# A nanobody interface with BolA, substitution by substitution

The target is the cell division protein BolA from Gammaproteobacteria, and the sequence used here may represent a single domain of it. The binding site spans a helical surface and a neighbouring β-strand. The binder is a nanobody (VHH) of 118 residues. All structures and outcomes described here are computed predictions, not experimental measurements.

Target sequence: MESDKIKEMLASALGDCDIEVDITGNKLVLRLVSDIFEGLSQVKRQKKVYAILNDMVTSGEVHAVTMYTSTPREIGR

Starting nanobody: QVQLQESGGGLVQPGGSLRLSCAASGSILSTNVVGWYRQVPGKERELVATIFPHGITFFADSARGRFTISRGNAKNTVYLQMNNLKPEDTAVYYCWSGGLSDDAPETWGQGTQVTVSS

Folding the sequences together gives this model.
């Protein structure tokens, strides 16, 4: 499991998005900043990311994801 | 029809731990998101953590590193383990469930009080 590959997969699916990936074993910490999240509840943002990562999780490569999503406006940009 | 029952709340001193349980009726843990919100009086409910099918978990920033969420092996039960509790964790904690589709119905539990005070 490589962080550059995960960034590419998320960037391909999400488009214009700042992506930080931190990997510890089979656990991911993701921080995503994008206008794509505007108007979406935290659970809807999670559902969007879940759909992208589902294949990696069902294969057993990833067991846990901690995720933080924001718009640029929410973080003062 | 899905029903959610919380338990495990109570009074605890700062630095202590509690484990909340959410028992779900029906077979929802393979198809639904299940999670925990909390509410301080006068404020909106705040997402704490969710668990998705296949065990993917998501957390609010305030819960990172202190809380874990898991599923029980034998029953439709979701646990929230809360460690290193602080007074600002004082709230009513609600179990919540929703389907994966955009328009899936949502279910709320009745809430369990957690109070962190010396």
């Amino acid at each position: 499991m490589e962080s550059d590959k995960i960034k590419e997969m998320l960037a391909s699916a999400l488009g214009d998005c700042d992506i930080e990936v931190d990997i510890t074993g089979n656990k991911l910490v993701l921080r995503l900043v994008s206008d794509i999240f505007e108007g979406l509840s935290q659970v809807k943002r999670q559902k969007k990311v879940y759909a992208i990562l589902n294949d990696m999780v069902t294969s057993g490569e990833v067991h846990a994801v901690t995720m933080y999503t924001s718009t640029p406006r929410e973080i003062g940009r | 029809q899905v029903q959610l029952q919380e338990s495990g709340g109570g009074l605890v001193q700062p630095g202590g731990s509690l484990r909340l349980s959410c028992a779900a009726s029906g077979s929802i843990l393979s198809t639904n998101v299940v999670g925990w919100y909390r509410q301080v009086p006068g404020k909106e409910r705040e997402l704490v953590a969710t668990i998705f099918p296949h065990g993917i978990t998501f957390f609010a920033d305030s819960a990172r590193g202190r809380f874990t969420i898991s599923r029980g092996n034998a029953k439709n039960t979701v646990y929230l383990q809360m460690n290193n509790l602080k007074p600002e964790d004082t709230a009513v904690y609600y179990c919540w469930s929703g389907g994966l589709s955009d328009d899936a119905p949502e279910t709320w539990g009745q809430g369990t009080q957690v109070t962190v005070s010396s």

Residues are numbered sequentially along each chain, not by an antibody numbering scheme. The target's helical surface presents Gln42, Val43, Gln46, Lys47 and Tyr50, with Val57 and Thr58 further along, while its strand includes Val65 to Tyr68. The starting nanobody reaches both regions through CDR2 and also meets the helix through CDR3. Each mutant is built from the best design so far, the current lead, and is compared with it.

## The helical face and the nanobody loops

The first mutant is F52Q. Phe52, in the nanobody's CDR2, lies against Gln46, Lys47 and Tyr50 of the target. The mutant is a far poorer predicted binder, and the starting design remains the lead. No reliable pose emerges, so contacts cannot be assigned to the glutamine. A phenyl ring can cover both a tyrosine and the aliphatic stems of polar side chains, and a flexible amide is probably a poor replacement for that broad surface.

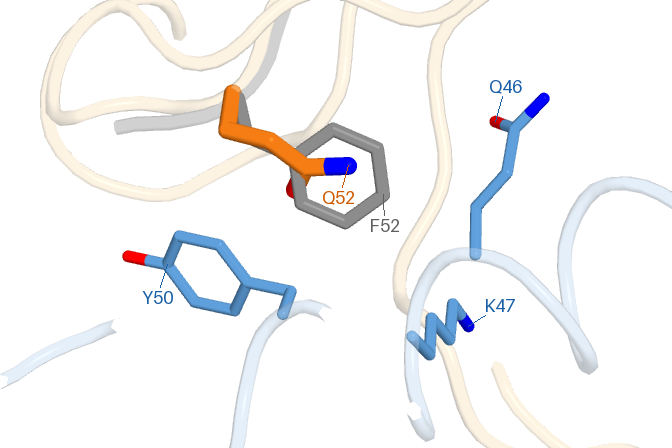
F52Q, laid onto the earlier design's pose beside target Gln46, Lys47 and Tyr50, with the old side chain in gray, the new one in orange and target residues in blue. Only one of the repeated predictions is pictured each time, with dashes for its possible hydrogen bonds; a bond that most other predictions lack is treated as absent in the text.

E106D shortens an acidic CDR3 residue that makes no steady contact with BolA. The substitution is predicted to be neutral and is not retained. Aspartate likewise stays clear of the target, as one might expect for a conservative change outside the interface.

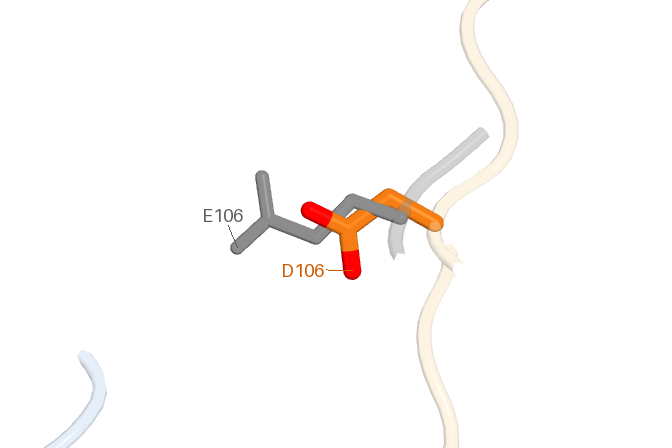
E106D, with no target residue near enough to be drawn.

T50R replaces the nanobody's Thr50, a small CDR2 residue hydrogen-bonded to target Gln46. Computed binding goes down sharply, and the mutant is discarded. It has no dependable pose to inspect. Arginine is much longer than threonine and may not fit here; it would also bring a positive charge toward a helix that already carries lysines.

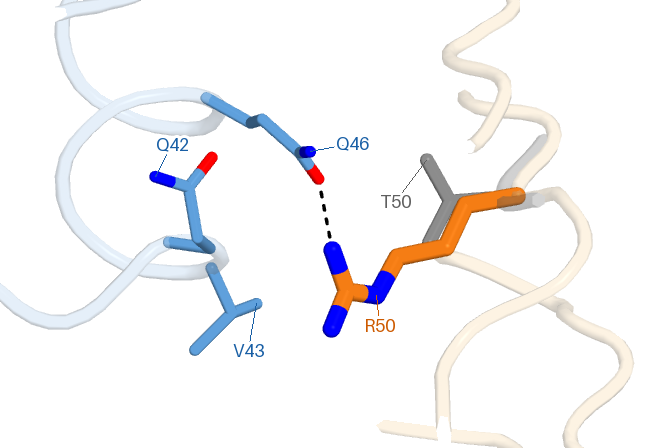
T50R, shown with target Gln42, Val43 and Gln46.

F52N returns to the nanobody ring that covers target Gln46, Lys47 and Tyr50. This mutant comes out far behind in the prediction, leaving the lead unchanged. Again the complex cannot be placed with confidence. Asparagine is polar like glutamine and shorter still, so the likely explanation is the same loss of nonpolar surface.

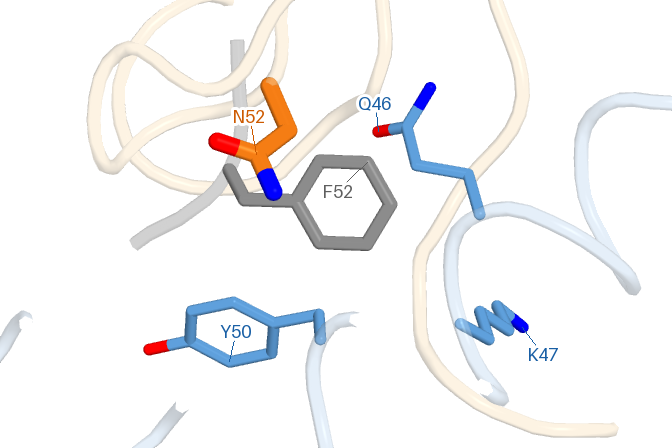
F52N beside target Gln46, Lys47 and Tyr50.

F52L+H54Y+F58T alters three CDR2 residues together. Besides Phe52 on the helix, it replaces His54, which rests on target Val57 and Thr58, and Phe58, which contacts target Gln46 and Met67. Predicted affinity is much lower, and none of the substitutions is kept. No convincing pose is found. Removing both phenyl rings plausibly strips away much of the packing surface, but the effect cannot be divided among the substitutions, and leucine at position 52 is not tested alone.

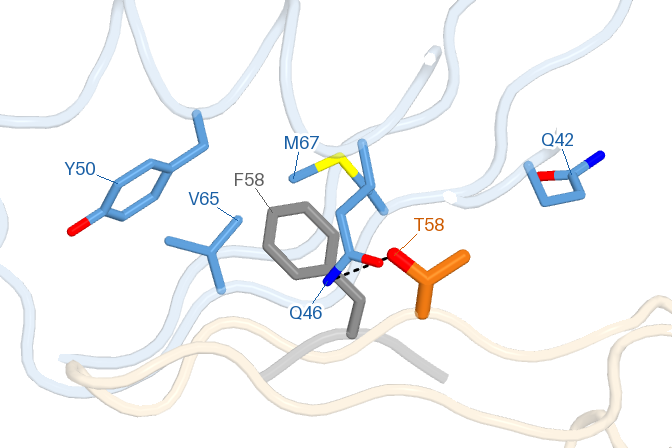
F58T, from the triple mutant, with target Gln42, Gln46, Tyr50, Val65 and Met67.

## Where CDR2 meets the target strand

I56L exchanges one branched hydrocarbon side chain for another. The nanobody's Ile56 sits between helix and strand, touching target Tyr50, Val57 and Val65. The mutant is a better predicted binder and becomes the current lead.

Leu56 keeps Tyr50 and Val57 but trades Val65 for target Val62, His63 and Ala64. Its neighbours adjust as well: nanobody Thr57 gains a backbone-to-backbone hydrogen bond with target His63, and Phe58 extends its packing to target Tyr50 and Val65, although Phe59 loses touch with target Thr66. Leucine branches one carbon further from the backbone than isoleucine, which may let the loop settle more closely against the strand in this pose.

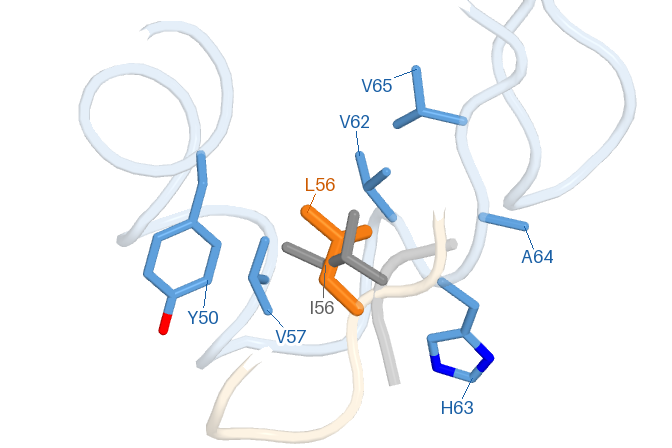
I56L among target Tyr50, Val57, Val62, His63, Ala64 and Val65.

F58I is made in this new background, where the nanobody's Phe58 contacts target Gln46, Val49, Tyr50, Val65 and Met67. The substitution is predicted to be deleterious and is dropped. Ile58 retains only Gln46 and Met67, and a new contact between nanobody Tyr37 and target Val43 evidently does not compensate. Hydrophobicity alone seems insufficient here, since the smaller side chain spans less of the gap between helix and strand.

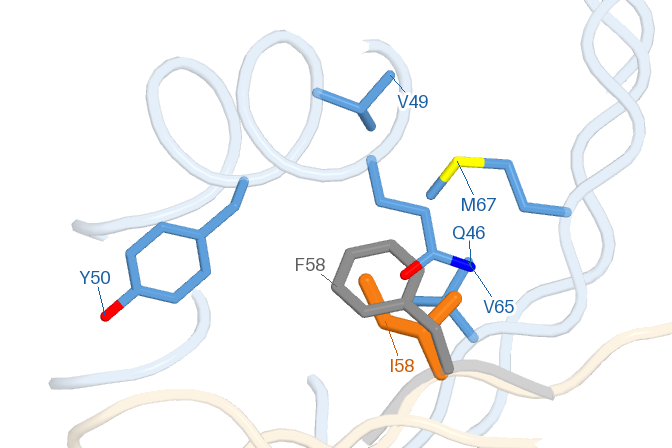
F58I with target Gln46, Val49, Tyr50, Val65 and Met67.

G55V+F58L+S101T changes the same ring along with two other nanobody residues. Gly55 only grazes target His63, and Ser101 in CDR3 hydrogen-bonds to target Lys47 through its backbone. Computed binding goes down, so the I56L design remains the current lead.

Val55 picks up target Val57 and Ala64, and Thr101 preserves the backbone bond, but Leu58 reaches only Val65 and Met67. Nanobody Leu56 gains a backbone hydrogen bond with target His63 while losing its packing on Tyr50, Val57 and Val62. The reduced reach at position 58 resembles that of F58I, though valine at position 55 could equally be disturbing the loop.

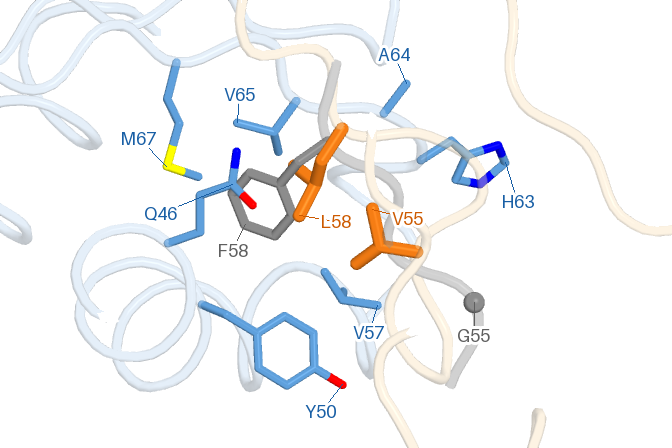
F58L and G55V, with target Gln46, Tyr50, Val57, His63, Ala64, Val65 and Met67.

T57D+F58W+G98E involves both loops. Nanobody Thr57 hydrogen-bonds to the backbone of target His63 and Val65, Phe58 bridges helix and strand, and Gly98 in CDR3 has no steady contact. The mutant comes out ahead in the prediction, and all three substitutions pass into the current lead.

The pose shifts. Asp57 now pairs its backbone with target Val65 and Met67, much as neighbouring strands do in a β-sheet. It also packs against and hydrogen-bonds to target Thr66, and forms a salt bridge with Lys27. Trp58 hydrogen-bonds to target Gln42 and lies against Gln42, Gln46, Met67 and Tyr68, while Glu98 forms a salt bridge with target Lys47. Nanobody Phe52 and Leu56 both gain Met67, and His54 regains target Val57. Lost in the move are the contacts of nanobody Leu47 with Val43 and Leu56 with Val57, and a hydrogen bond from the Pro53 backbone to Tyr50.

Each new side chain suits its surroundings: the acids meet lysines, and the indole offers a large face together with a hydrogen-bond donor. Because they arrive together, none can be credited individually.

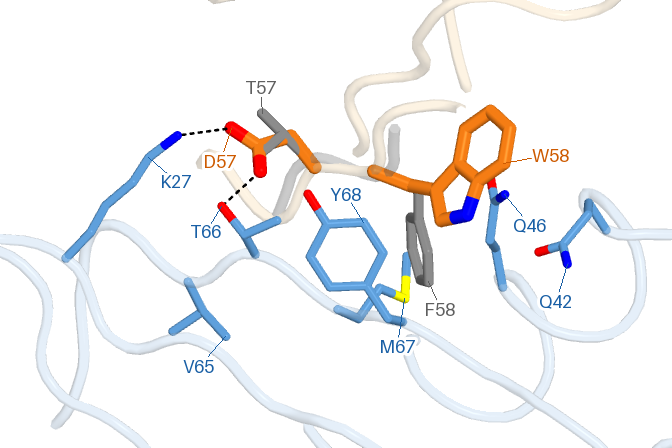
F58W and T57D, with the old binder laid onto the new pose, beside target Lys27, Gln42, Gln46, Val65, Thr66, Met67 and Tyr68.

## The CDR2 turn and its flanking residues

P53L replaces the nanobody proline that rests on target Tyr50. Predicted affinity is essentially unchanged, and the current lead keeps its proline. Leu53 merely brushes target Tyr50 and Val57. The proline's packing thus appears dispensable, and the longer side chain finds little to replace it with.

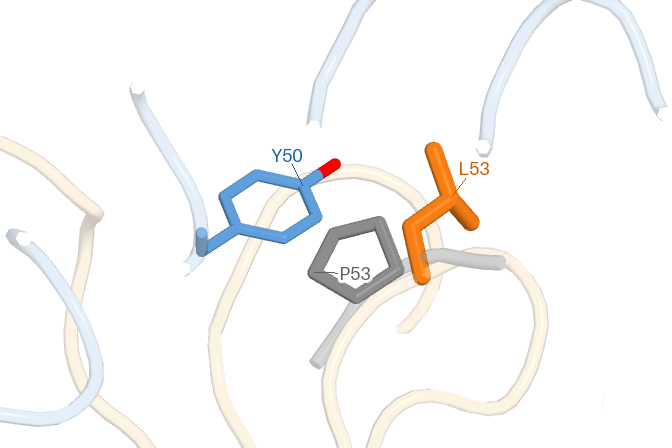
P53L next to target Tyr50.

H54G removes the side chain of nanobody His54, which packs against target Val57 and Thr58. The substitution is predicted to be beneficial, and this mutant becomes the current lead. Gly54 makes only glancing contact with those residues, and the salt bridge between nanobody Asp57 and target Lys27 disappears, so the contacts do not explain the gain. Glycine may relieve strain in the turn, as it can adopt backbone angles that are unfavourable for other residues.

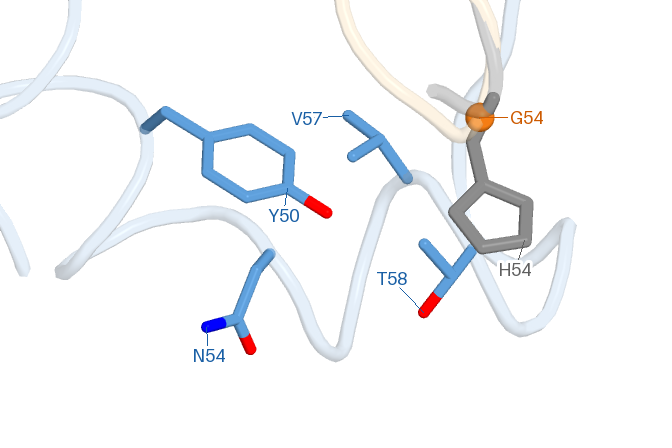
H54G with target Tyr50, Asn54, Val57 and Thr58.

L56I restores the nanobody's original residue at a position where leucine now touches target Tyr50, Val65 and Met67. The two designs come out about level in the prediction, and leucine stays. Ile56 keeps these contacts and adds target Leu53 and Val57, while nanobody Trp58 loses Met67. The earlier advantage of leucine therefore seems to depend on context: with the loop altered and the pose shifted, either isomer serves.

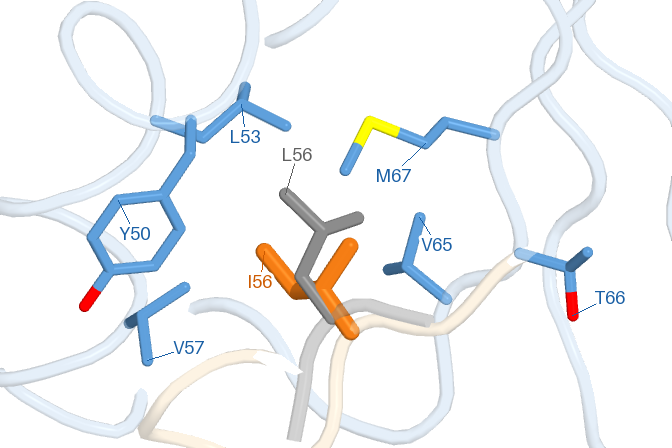
L56I among target Tyr50, Leu53, Val57, Val65, Thr66 and Met67.

F52Q is now made in the current lead, where the nanobody's Phe52 contacts target Met67 as well as Gln46, Lys47 and Tyr50. Computed binding falls steeply, and phenylalanine is retained. This time a pose is obtained, but it is displaced, and Gln52 holds only Tyr50.

Nanobody Pro53 comes away from Tyr50, Leu56 leaves Met67, and Asp57 loses its hydrogen bond to Thr66. New contacts, from nanobody Val33 to target Lys47, Leu56 to Ala64 and Glu98 to Lys44, do not make up the difference. The ring probably both supplies packing and positions the rest of CDR2.

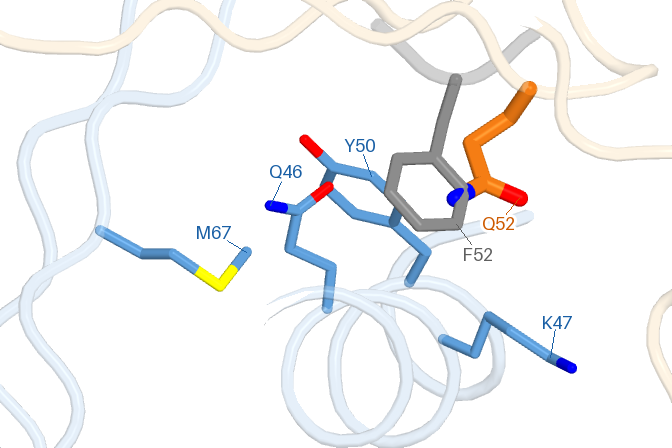
F52Q in the later background, with target Gln46, Lys47, Tyr50 and Met67.

## The interface rim and the CDR2 backbone

S101I changes the CDR3 serine whose backbone hydrogen-bonds to target Lys47. The effect is predicted to be neutral, and the substitution is not adopted. Ile101 makes the same bond, as threonine did earlier, which suggests that the main chain matters more than the side chain at this position.

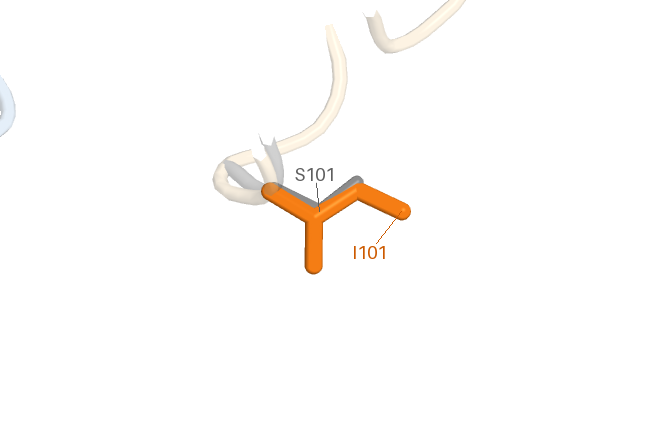
S101I, with no target residue within drawing range.

T31I lies in the nanobody's CDR1, where Thr31 has no persistent contact with the target. Computed binding holds steady, and the current lead stands. Ile31 finds no partner either, so its added hydrophobic surface presumably goes unused.

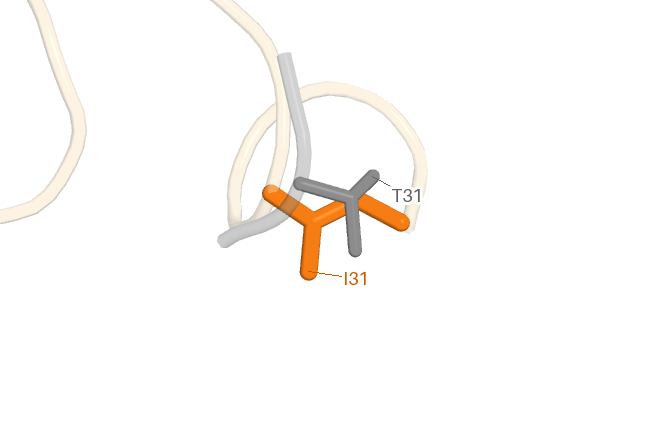
T31I, with no target residue close enough to appear.

T50S+P53A+D57G trims three CDR2 side chains. Nanobody Thr50 both hydrogen-bonds to and packs against target Gln46, Pro53 rests on Tyr50, and Asp57 engages Thr66 while pairing with the strand backbone. The mutant is a poorer predicted binder and is set aside.

Ser50 keeps the hydrogen bond but not the packing, and Ala53 only skims target Tyr50, Val57 and Thr58. Gly57 preserves the backbone pairing with Val65 and Met67 but loses Thr66, and may also make this segment more flexible. The neutral P53L result hints that positions 50 and 57 are the more likely causes, although no substitution here is isolated.

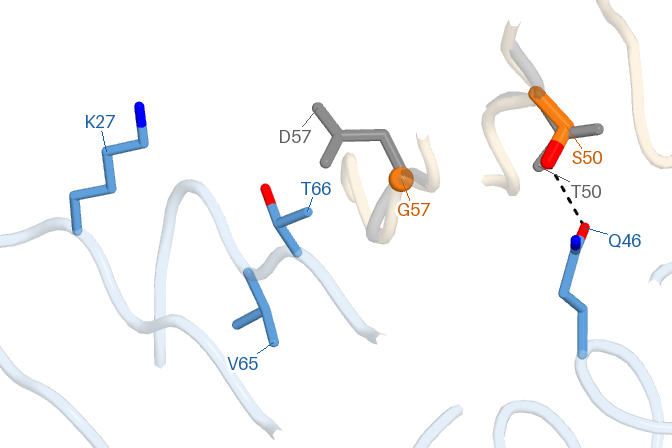
D57G and T50S, with target Lys27, Gln46, Val65 and Thr66.

G55D adds a charged side chain at nanobody Gly55, which lies at the fringe of target Val65. Predicted affinity is about the same, and glycine is kept. Asp55 makes only marginal contact with target Ala64 and Val65 and forms no salt bridge, consistent with a largely exposed position.

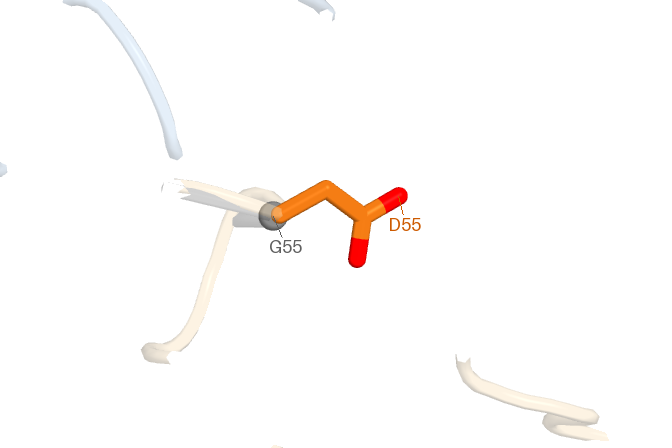
G55D, with no target residue near enough to be shown.

## What BolA asks of a binder

The best design overall is the lead established by H54G. It carries H54G+I56L+T57D+F58W+G98E relative to the starting nanobody and is a far better predicted binder, with a confidently modelled interface.

Final nanobody: QVQLQESGGGLVQPGGSLRLSCAASGSILSTNVVGWYRQVPGKERELVATIFPGGLDWFADSARGRFTISRGNAKNTVYLQMNNLKPEDTAVYYCWSEGLSDDAPETWGQGTQVTVSS

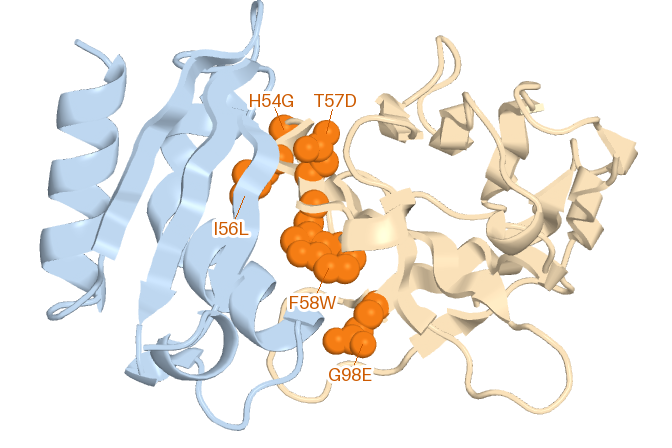
The whole final complex, with the target in pale blue, the binder in pale orange and the side chains that differ from the start as orange spheres.

The predictions favor a CDR2 that covers the target helix while pairing with the adjacent strand. The best-supported preference is for phenylalanine at nanobody position 52, over target Gln46, Lys47, Tyr50 and Met67. Position 58 also appears to need a large aromatic residue, with tryptophan reaching from target Gln42 to Tyr68. Position 56 accepts leucine or isoleucine against target Tyr50, Val65 and Met67 in the final pose. A compact threonine at position 50 suits target Gln46, and glycine is preferred to histidine at position 54.

Around this core, the favored design places Asp57 against target Thr66, with its backbone bonded to the strand, and Glu98 against target Lys47, although neither acid is tested alone. CDR3 further contributes Trp96 on target Val43, Leu100 on target Tyr50, and backbone hydrogen bonds from Gly99 and Ser101 to Lys47. The substitutions tried singly at nanobody positions 31, 53, 55, 101 and 106 make little predicted difference. The predictions argue against polar amides at position 52, arginine at position 50, smaller non-aromatic residues at position 58, and trimming the side chains at positions 50, 53 and 57 together.